The binder, a nanobody, covers a helix and a neighboring strand of a DUF59 domain-containing protein from Aquificota, along with parts of the nearby loops. This surface mixes aromatic and aliphatic side chains with polar and charged ones.

Target sequence: MIKSKTTVDIIYEIQNKLNSANLPYKVKVDIGQAMEGADIGINVYIEGKRNWKLHEQINNIIQDVLEKENLIAYIEWHYEQENL

Starting nanobody: DVQLVESGGGLVQAGGSLRLSCAASGFTIGDYNMYWGRQAPGKGREWVSGIFGIGPIRAYASSVKGRFTISRDNAKNTLYLQMNNLKPEDTALYYCVKRRNKPGGGAGDDDGYNYWGQGTQVTVSS

Co-folded model of the target and the binder:
């Protein structure tokens, strides 16, 4: 039987690449709801303040994995509480 | 010249809907990662939603999940944000954002430089 990548396999690959990227904050990914007709739903948790540069770094990593697998995704971004 | 012109904001009651538009010129929006951001008075800029890739990949802040929908019309070179079930905490200046470099271009351009428009005000009353 030829094994295809599962949602868990995709999330694991993304997490590994994020861990290797030396990002300024911890970033965790988890399985989310696949809304809007997406193949996969992904939750992204960022420990830290909002940062557009960090968003782009994370987006690029996720996008590279998903496009290699030709997957349509719905991504939810979760930050630490905004209130200071 | 890259230009982004936001429109569609206004005053709306809580529970209402608005559709924001971002007319782009000087580049093809389908070639770039495009984002919506917002800034409420006295607060920092908040990332709201993004659309990337061919597929596309759609991403949302958890605070707007299920209420906001990002889309694009490549023939009109226009980015949209459909906002439903609006809440007072959605009150902000909304602006679209274009990254300077194409996705996957590997420019190493981490100066944080983005193009953004002047924004369109959304005010949600209770």
């Amino acid at each position: 039987m030829i094994k295809s990548k599962t949602t868990v396999d995709i999330i694991y690959e993304i997490q590994n690449k994020l861990n290797s990227a030396n990002l300024p904050y911890k970033v965790k990914v988890d399985i989310g709801q696949a809304m809007e007709g997406a193949d996969i739903g992904i939750n992204v948790y960022i420990e830290g303040k909002r940062n557009w540069k960090l968003h782009e770094q994370i987006n690029n990593i996720i996008q590279d994995v998903l496009e290699k697998e030709n997957l349509i995704a719905y991504i939810e971004w979760h930050y630490e509480q905004e209130n200071l | 010249d890259v230009q982004l012109v936001e429109s569609g904001g206004g005053l709306v009651q809580a529970g209402g809907s608005l559709r924001l538009s971002c007319a782009a010129s000087g580049f093809t929006i389908g070639d770039y990662n495009m984002y919506w951001g917002r800034q409420a008075p006295g607060k920092g800029r908040e990332w709201v939603s993004g659309i990337f890739g061919i597929g596309p990949i759609r991403a949302y802040a958890s605070s707007v999940k299920g209420r906001f929908t990002i889309s694009r019309d490549n023939a009109k070179n226009t980015l949209y944000l459909q906002m439903n079930n609006l809440k007072p905490e959605d009150t902000a200046l909304y602006y679209c954002v274009k990254r300077r470099n194409k996705p996957g271009g590997g420019a190493g351009d981490d100066d944080g430089y983005n193009y953004w428009g002047q924004g369109t005000q959304v005010t949600v009353s209770s």

Residues are numbered sequentially along each chain, not by an antibody scheme. Structures and outcomes alike are computed, so every change in binding is a model's estimate and not a measurement.

Initially, binder residues 58 to 62 run along the target strand, pairing backbone to backbone with A73, I75 and W77. Binder Y35, W47 and V97 meet target W52 on the helix, and binder E46 and K65 form salt bridges with target R50 and E76. Each variant is built on and compared with the template, the best design up to that point. All mutations are in the binder.

Y35->K, in CDR1, ranks far worse than the starting design. The tyrosine lies against target W52 and hydrogen-bonds to target E56 and N59, whereas the lysine variant cannot be placed reliably. A flexible, charged chain is probably a poor substitute for a ring beside the tryptophan, even with a glutamate nearby.

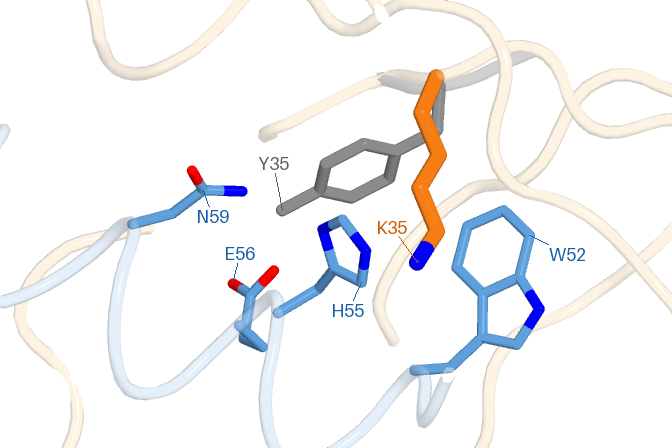
Y35->K, laid onto the template's pose, near target W52, H55, E56 and N59, with the old side chain gray, the new one orange and target residues blue. Here and below, any dashes link polar atoms that lie close in one sampled model; some don't hold up in repeat predictions, and the text doesn't count them.

The combination of F52->R and I54->V in CDR2 with D110->E in CDR3 is strongly disfavored by the calculation, and its binding mode is uncertain. In the template, F52 rests on target N59, while I54 and D110 only graze target E67 and K53. The arginine is the most drastic substitution and a plausible cause, but it is not tested alone.

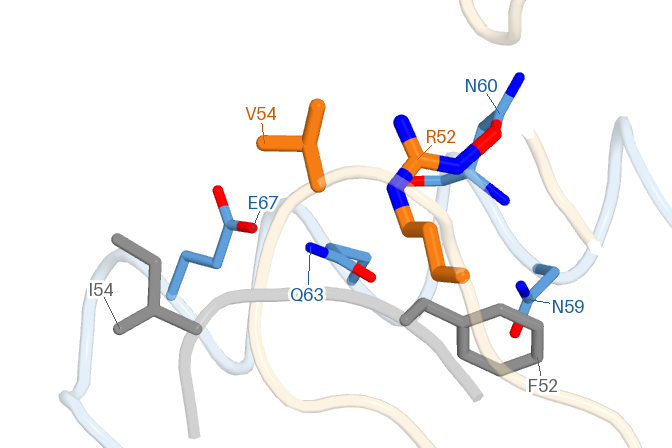
F52->R and I54->V, with target N59, N60, Q63 and E67.

R99->G, in CDR3, scores above the template. The arginine lies against target E56 without forming a salt bridge, and the glycine keeps only marginal contact. Reduced contact does not explain the gain, though removing a bulky side chain may let the loop settle more comfortably. G99 is carried forward.

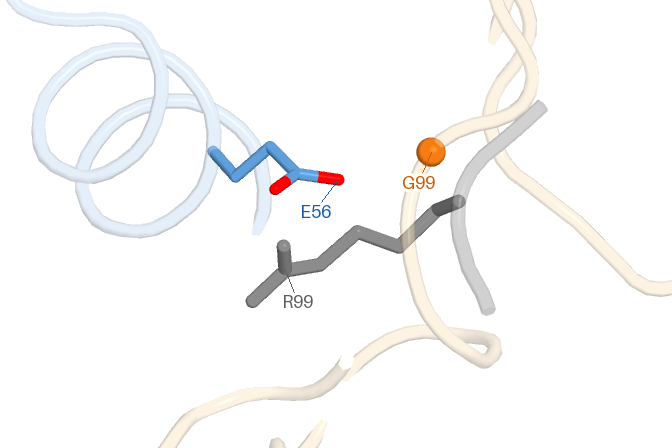
R99->G beside target E56.

I57->S, in CDR2, is predicted to strengthen binding and joins the template. The isoleucine contacts target Q63, L66, A73 and I75; the serine touches only A73, but hydrogen-bonds to its backbone. A small hydroxyl side chain seems to suit the exposed strand edge. Elsewhere, binder N101 reaches target N60, while hydrogen bonds from binder W47 to target H55 and from the I54 backbone to target E67 disappear.

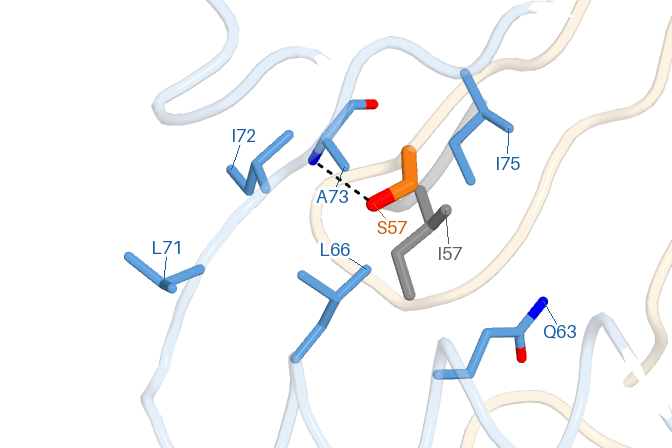
I57->S, with target Q63, L66, A73 and I75.

R100->K leaves the ranking essentially unchanged and is not kept. This CDR3 position retains its backbone hydrogen bond to target E56, but the salt bridge gives way to simple contact, and binder N101 leaves target N60. That salt bridge apparently contributes little.

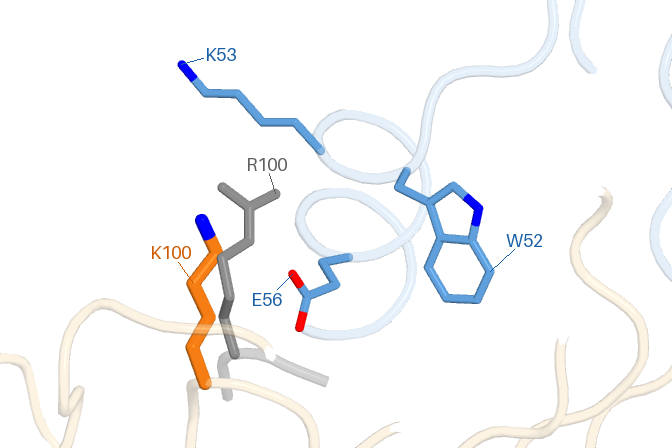
R100->K, with target W52, K53 and E56.

Y113->D, also in CDR3, scores about level with the template, which stays in place. Neither side chain has a lasting contact with the target, consistent with a tolerant position. A new contact between binder N114 and target W52 brings no evident benefit.

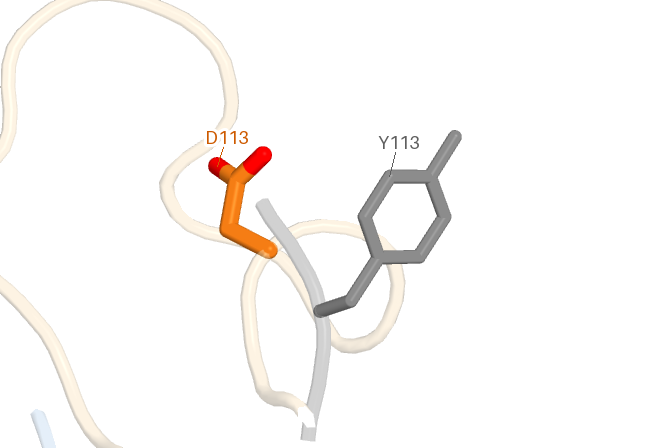
Y113->D, with no target residue close enough to be drawn.

F52->L is expected neither to help nor to hurt, and is set aside. Leucine keeps the contact with target N59 but loses the one that phenylalanine now makes with target Q63; binder N101 also loses target N60. The aromatic ring therefore appears dispensable.

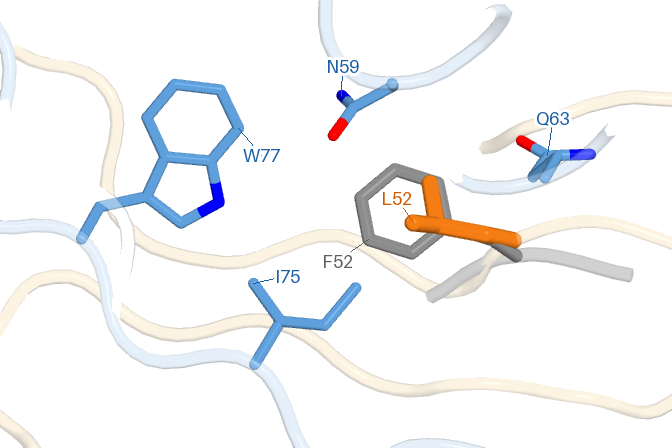
F52->L, with target N59, Q63, I75 and W77.

Together, F52->P and S57->D rank far below the template and yield no dependable complex. Proline could distort CDR2 where F52 meets target N59 and Q63. Aspartate lacks the hydroxyl with which S57 can donate a hydrogen bond to the target A73 backbone, and it brings a charge to that strand edge. Either could be responsible.

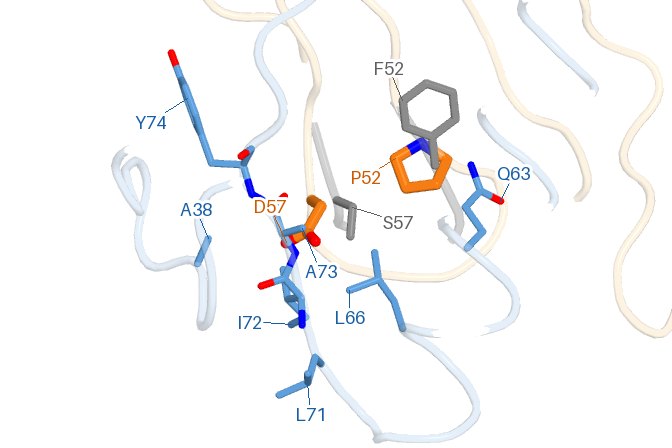
F52->P and S57->D, laid onto the template's pose, with target Q63, L66, I72 and A73.

A variant with F52->L, S57->D and G104->S is predicted to weaken binding sharply, again with no reliable placement. Since the leucine is tolerated alone, suspicion falls on the aspartate shared with the previous variant. However, G104 in CDR3 makes a backbone hydrogen bond to target E67, which serine might disturb.

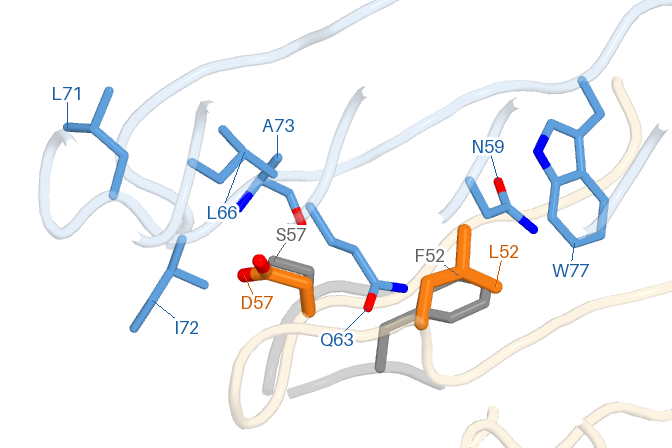
F52->L and S57->D, laid onto the template's pose, with target N59, Q63, L66 and A73.

The calculation favors I54->G, G55->S and Y113->D together, and all three enter the template. Positions 54 and 113 make no stable target contact before or after, and position 55 still only brushes target I72. The differences lie elsewhere: binder N33 gains a hydrogen bond to target Q63, and binder F52 and P56 reach target L66 and I72, although the R100 backbone bond to target E56 and the N101 contact with target N60 are lost. Because Y113->D is neutral alone, a reshaped CDR2 is the likelier explanation.

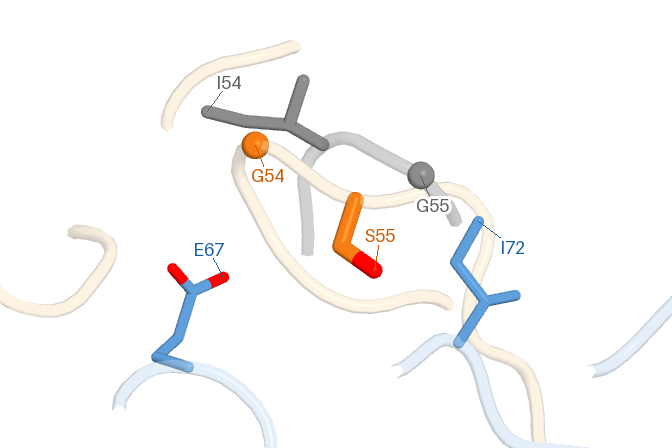
I54->G and G55->S, with target E67 and I72.

G53->P, R58->T and A59->G jointly rank worse. The proline gains contact with target Q63, but the threonine, while preserving the backbone pairing, loses the salt bridge that R58 now makes with target E36. The glycine gives up most of the alanine's contact with target I75. Binder S62 and R100 also lose hydrogen bonds to target W77 and N60. New ones from binder Y35 and W47 to the helix apparently fail to compensate.

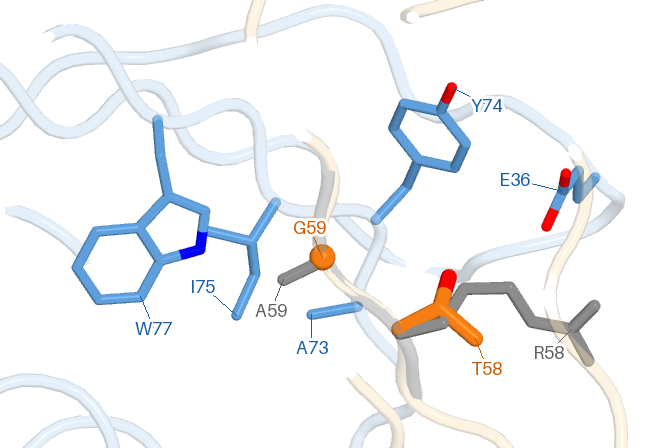
R58->T and A59->G, with target E36, A73, Y74, I75 and W77.

Pairing F52->N with S55->W is expected to help, and this variant becomes the template. The asparagine gives up contact with target L66 and I75 but hydrogen-bonds to target N59 and still touches Q63, a polar match for these helix amides. Where serine hardly reaches target I72, tryptophan spreads across E67, N70 and I72, hydrogen-bonding to N70 and, through its backbone, to E67. Binder G53 and W47 gain hydrogen bonds to target Q63 and H55, while S62 loses one to target W77. Both mutations plausibly contribute, but neither is isolated.

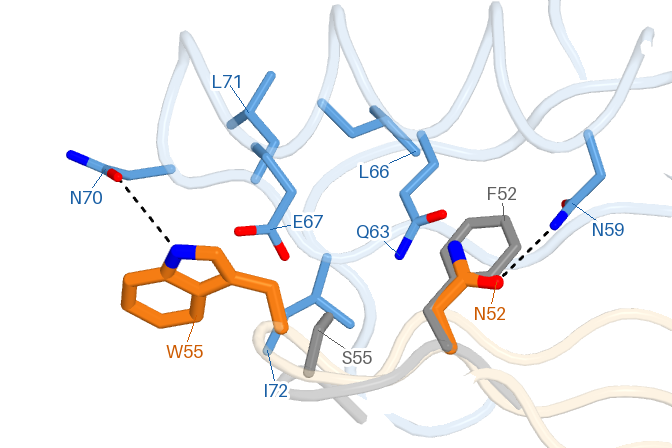
F52->N and S55->W, with target N59, Q63, E67, N70 and I72.

R58->Q with N114->L scores far below the template. Glutamine keeps the strand pairing but cannot form the salt bridge to target E36, and binder Y60 loses its hold on E36 too. In CDR3, leucine trades the hydrogen bond between N114 and target E56 for contact with target W52. Binder W55 also loses its bond to target N70. These polar losses seem to outweigh new hydrogen bonds from binder Y35 and R45 to the helix.

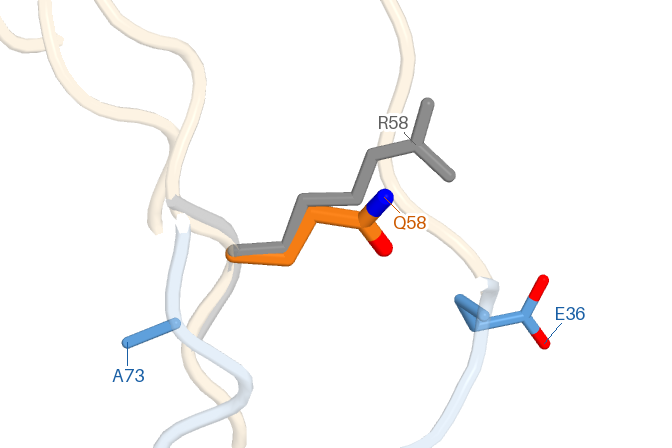
R58->Q, with target E36 and A73.

W55->Y makes no appreciable difference to the ranking, so tryptophan stays. Tyrosine reproduces the contacts with target E67, N70 and I72, including the hydrogen bonds. This suggests that the site accepts either aromatic ring bearing a polar group.

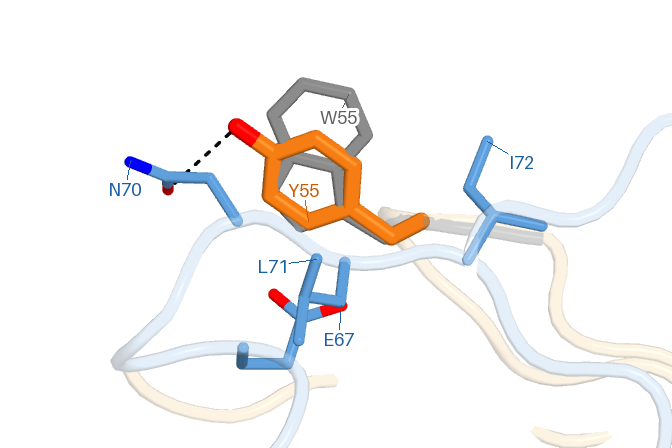
W55->Y, with target E67, N70, L71 and I72.

N52->S, W55->R and A59->Q in combination are disfavored. Serine hydrogen-bonds to target Q63 instead of N59, and arginine keeps target N70 and I72 but loses E67. Glutamine adds hydrogen bonds to target N59 and W77, and binder Y35 gains one to N59. Meanwhile, binder N33 and G53 lose their bonds to target Q63, and R100 its bond to the target N60 backbone. The new bonds may not make up for this disturbed network along the helix.

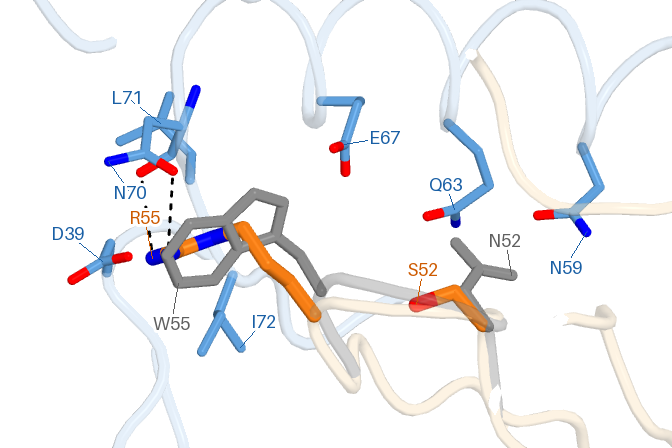
N52->S and W55->R, with target N59, Q63, E67, N70 and I72.

N33->D, N52->T and R58->W are together predicted to weaken binding greatly. The aspartate in CDR1 loses the hydrogen bond to target Q63, and the threonine loses that to target N59. Tryptophan keeps the strand pairing and touches target I72, but forfeits the salt bridge to target E36. Binder G53 and W55 also shed hydrogen bonds to the target, so the cost cannot be assigned to one mutation.

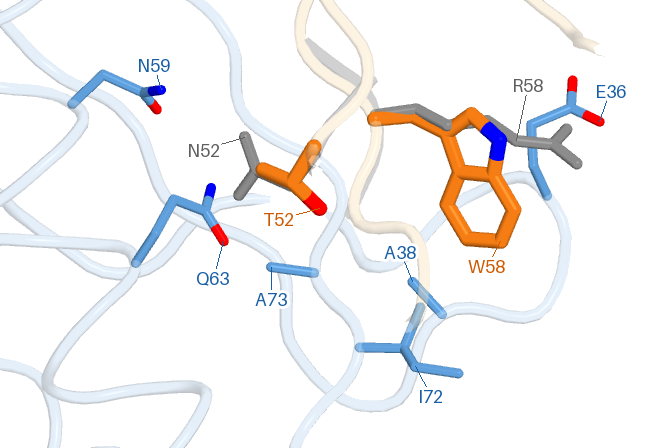
N52->T and R58->W, with target E36, N59, Q63, I72 and A73.

The best design overall carries F52->N, I54->G, G55->W, S57, G99 and D113, the last three from I57->S, R99->G and Y113->D. It ranks far better than the start and has a confidently predicted interface.

Final nanobody: DVQLVESGGGLVQAGGSLRLSCAASGFTIGDYNMYWGRQAPGKGREWVSGINGGWPSRAYASSVKGRFTISRDNAKNTLYLQMNNLKPEDTALYYCVKGRNKPGGGAGDDDGDNYWGQGTQVTVSS

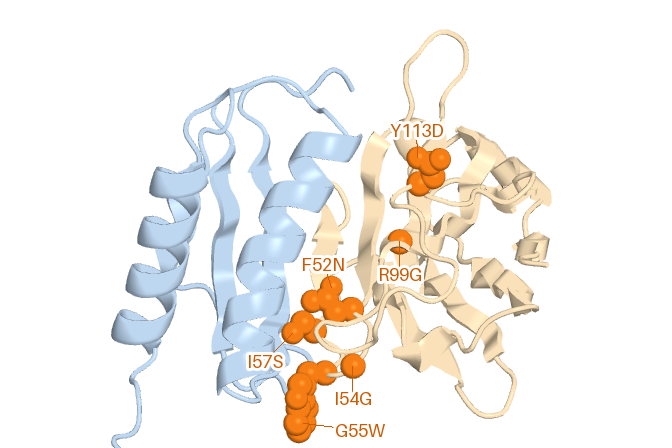
The final complex, with the target pale blue, the binder pale orange and side chains that differ from the start as orange spheres.

The predictions favor a binder that pairs with the target strand while engaging the helix beside it. Along the strand, they favor a small hydroxyl side chain at binder position 57 for the target A73 backbone, arginine at 58 for target E36, and alanine at 59 against target I75. Binder Y60, E46 and K65 provide supporting contacts throughout, though they are never varied. On the helix, target W52 is met by aromatic and nonpolar residues, notably binder Y35, W47 and V97. Farther along, the preferred design is polar, with binder N52 bonding to target N59, N33 to target Q63, and R100 to target N60, Q63 and D64. Tryptophan or tyrosine at binder position 55 covers target E67, N70 and I72, and glycine is preferred to arginine at 99.

The clearest change to avoid is lysine at binder position 35. The calculation also disfavors aspartate at 57, arginine or proline at 52, and every replacement tried for R58, although these occur only alongside other mutations and their individual costs remain uncertain.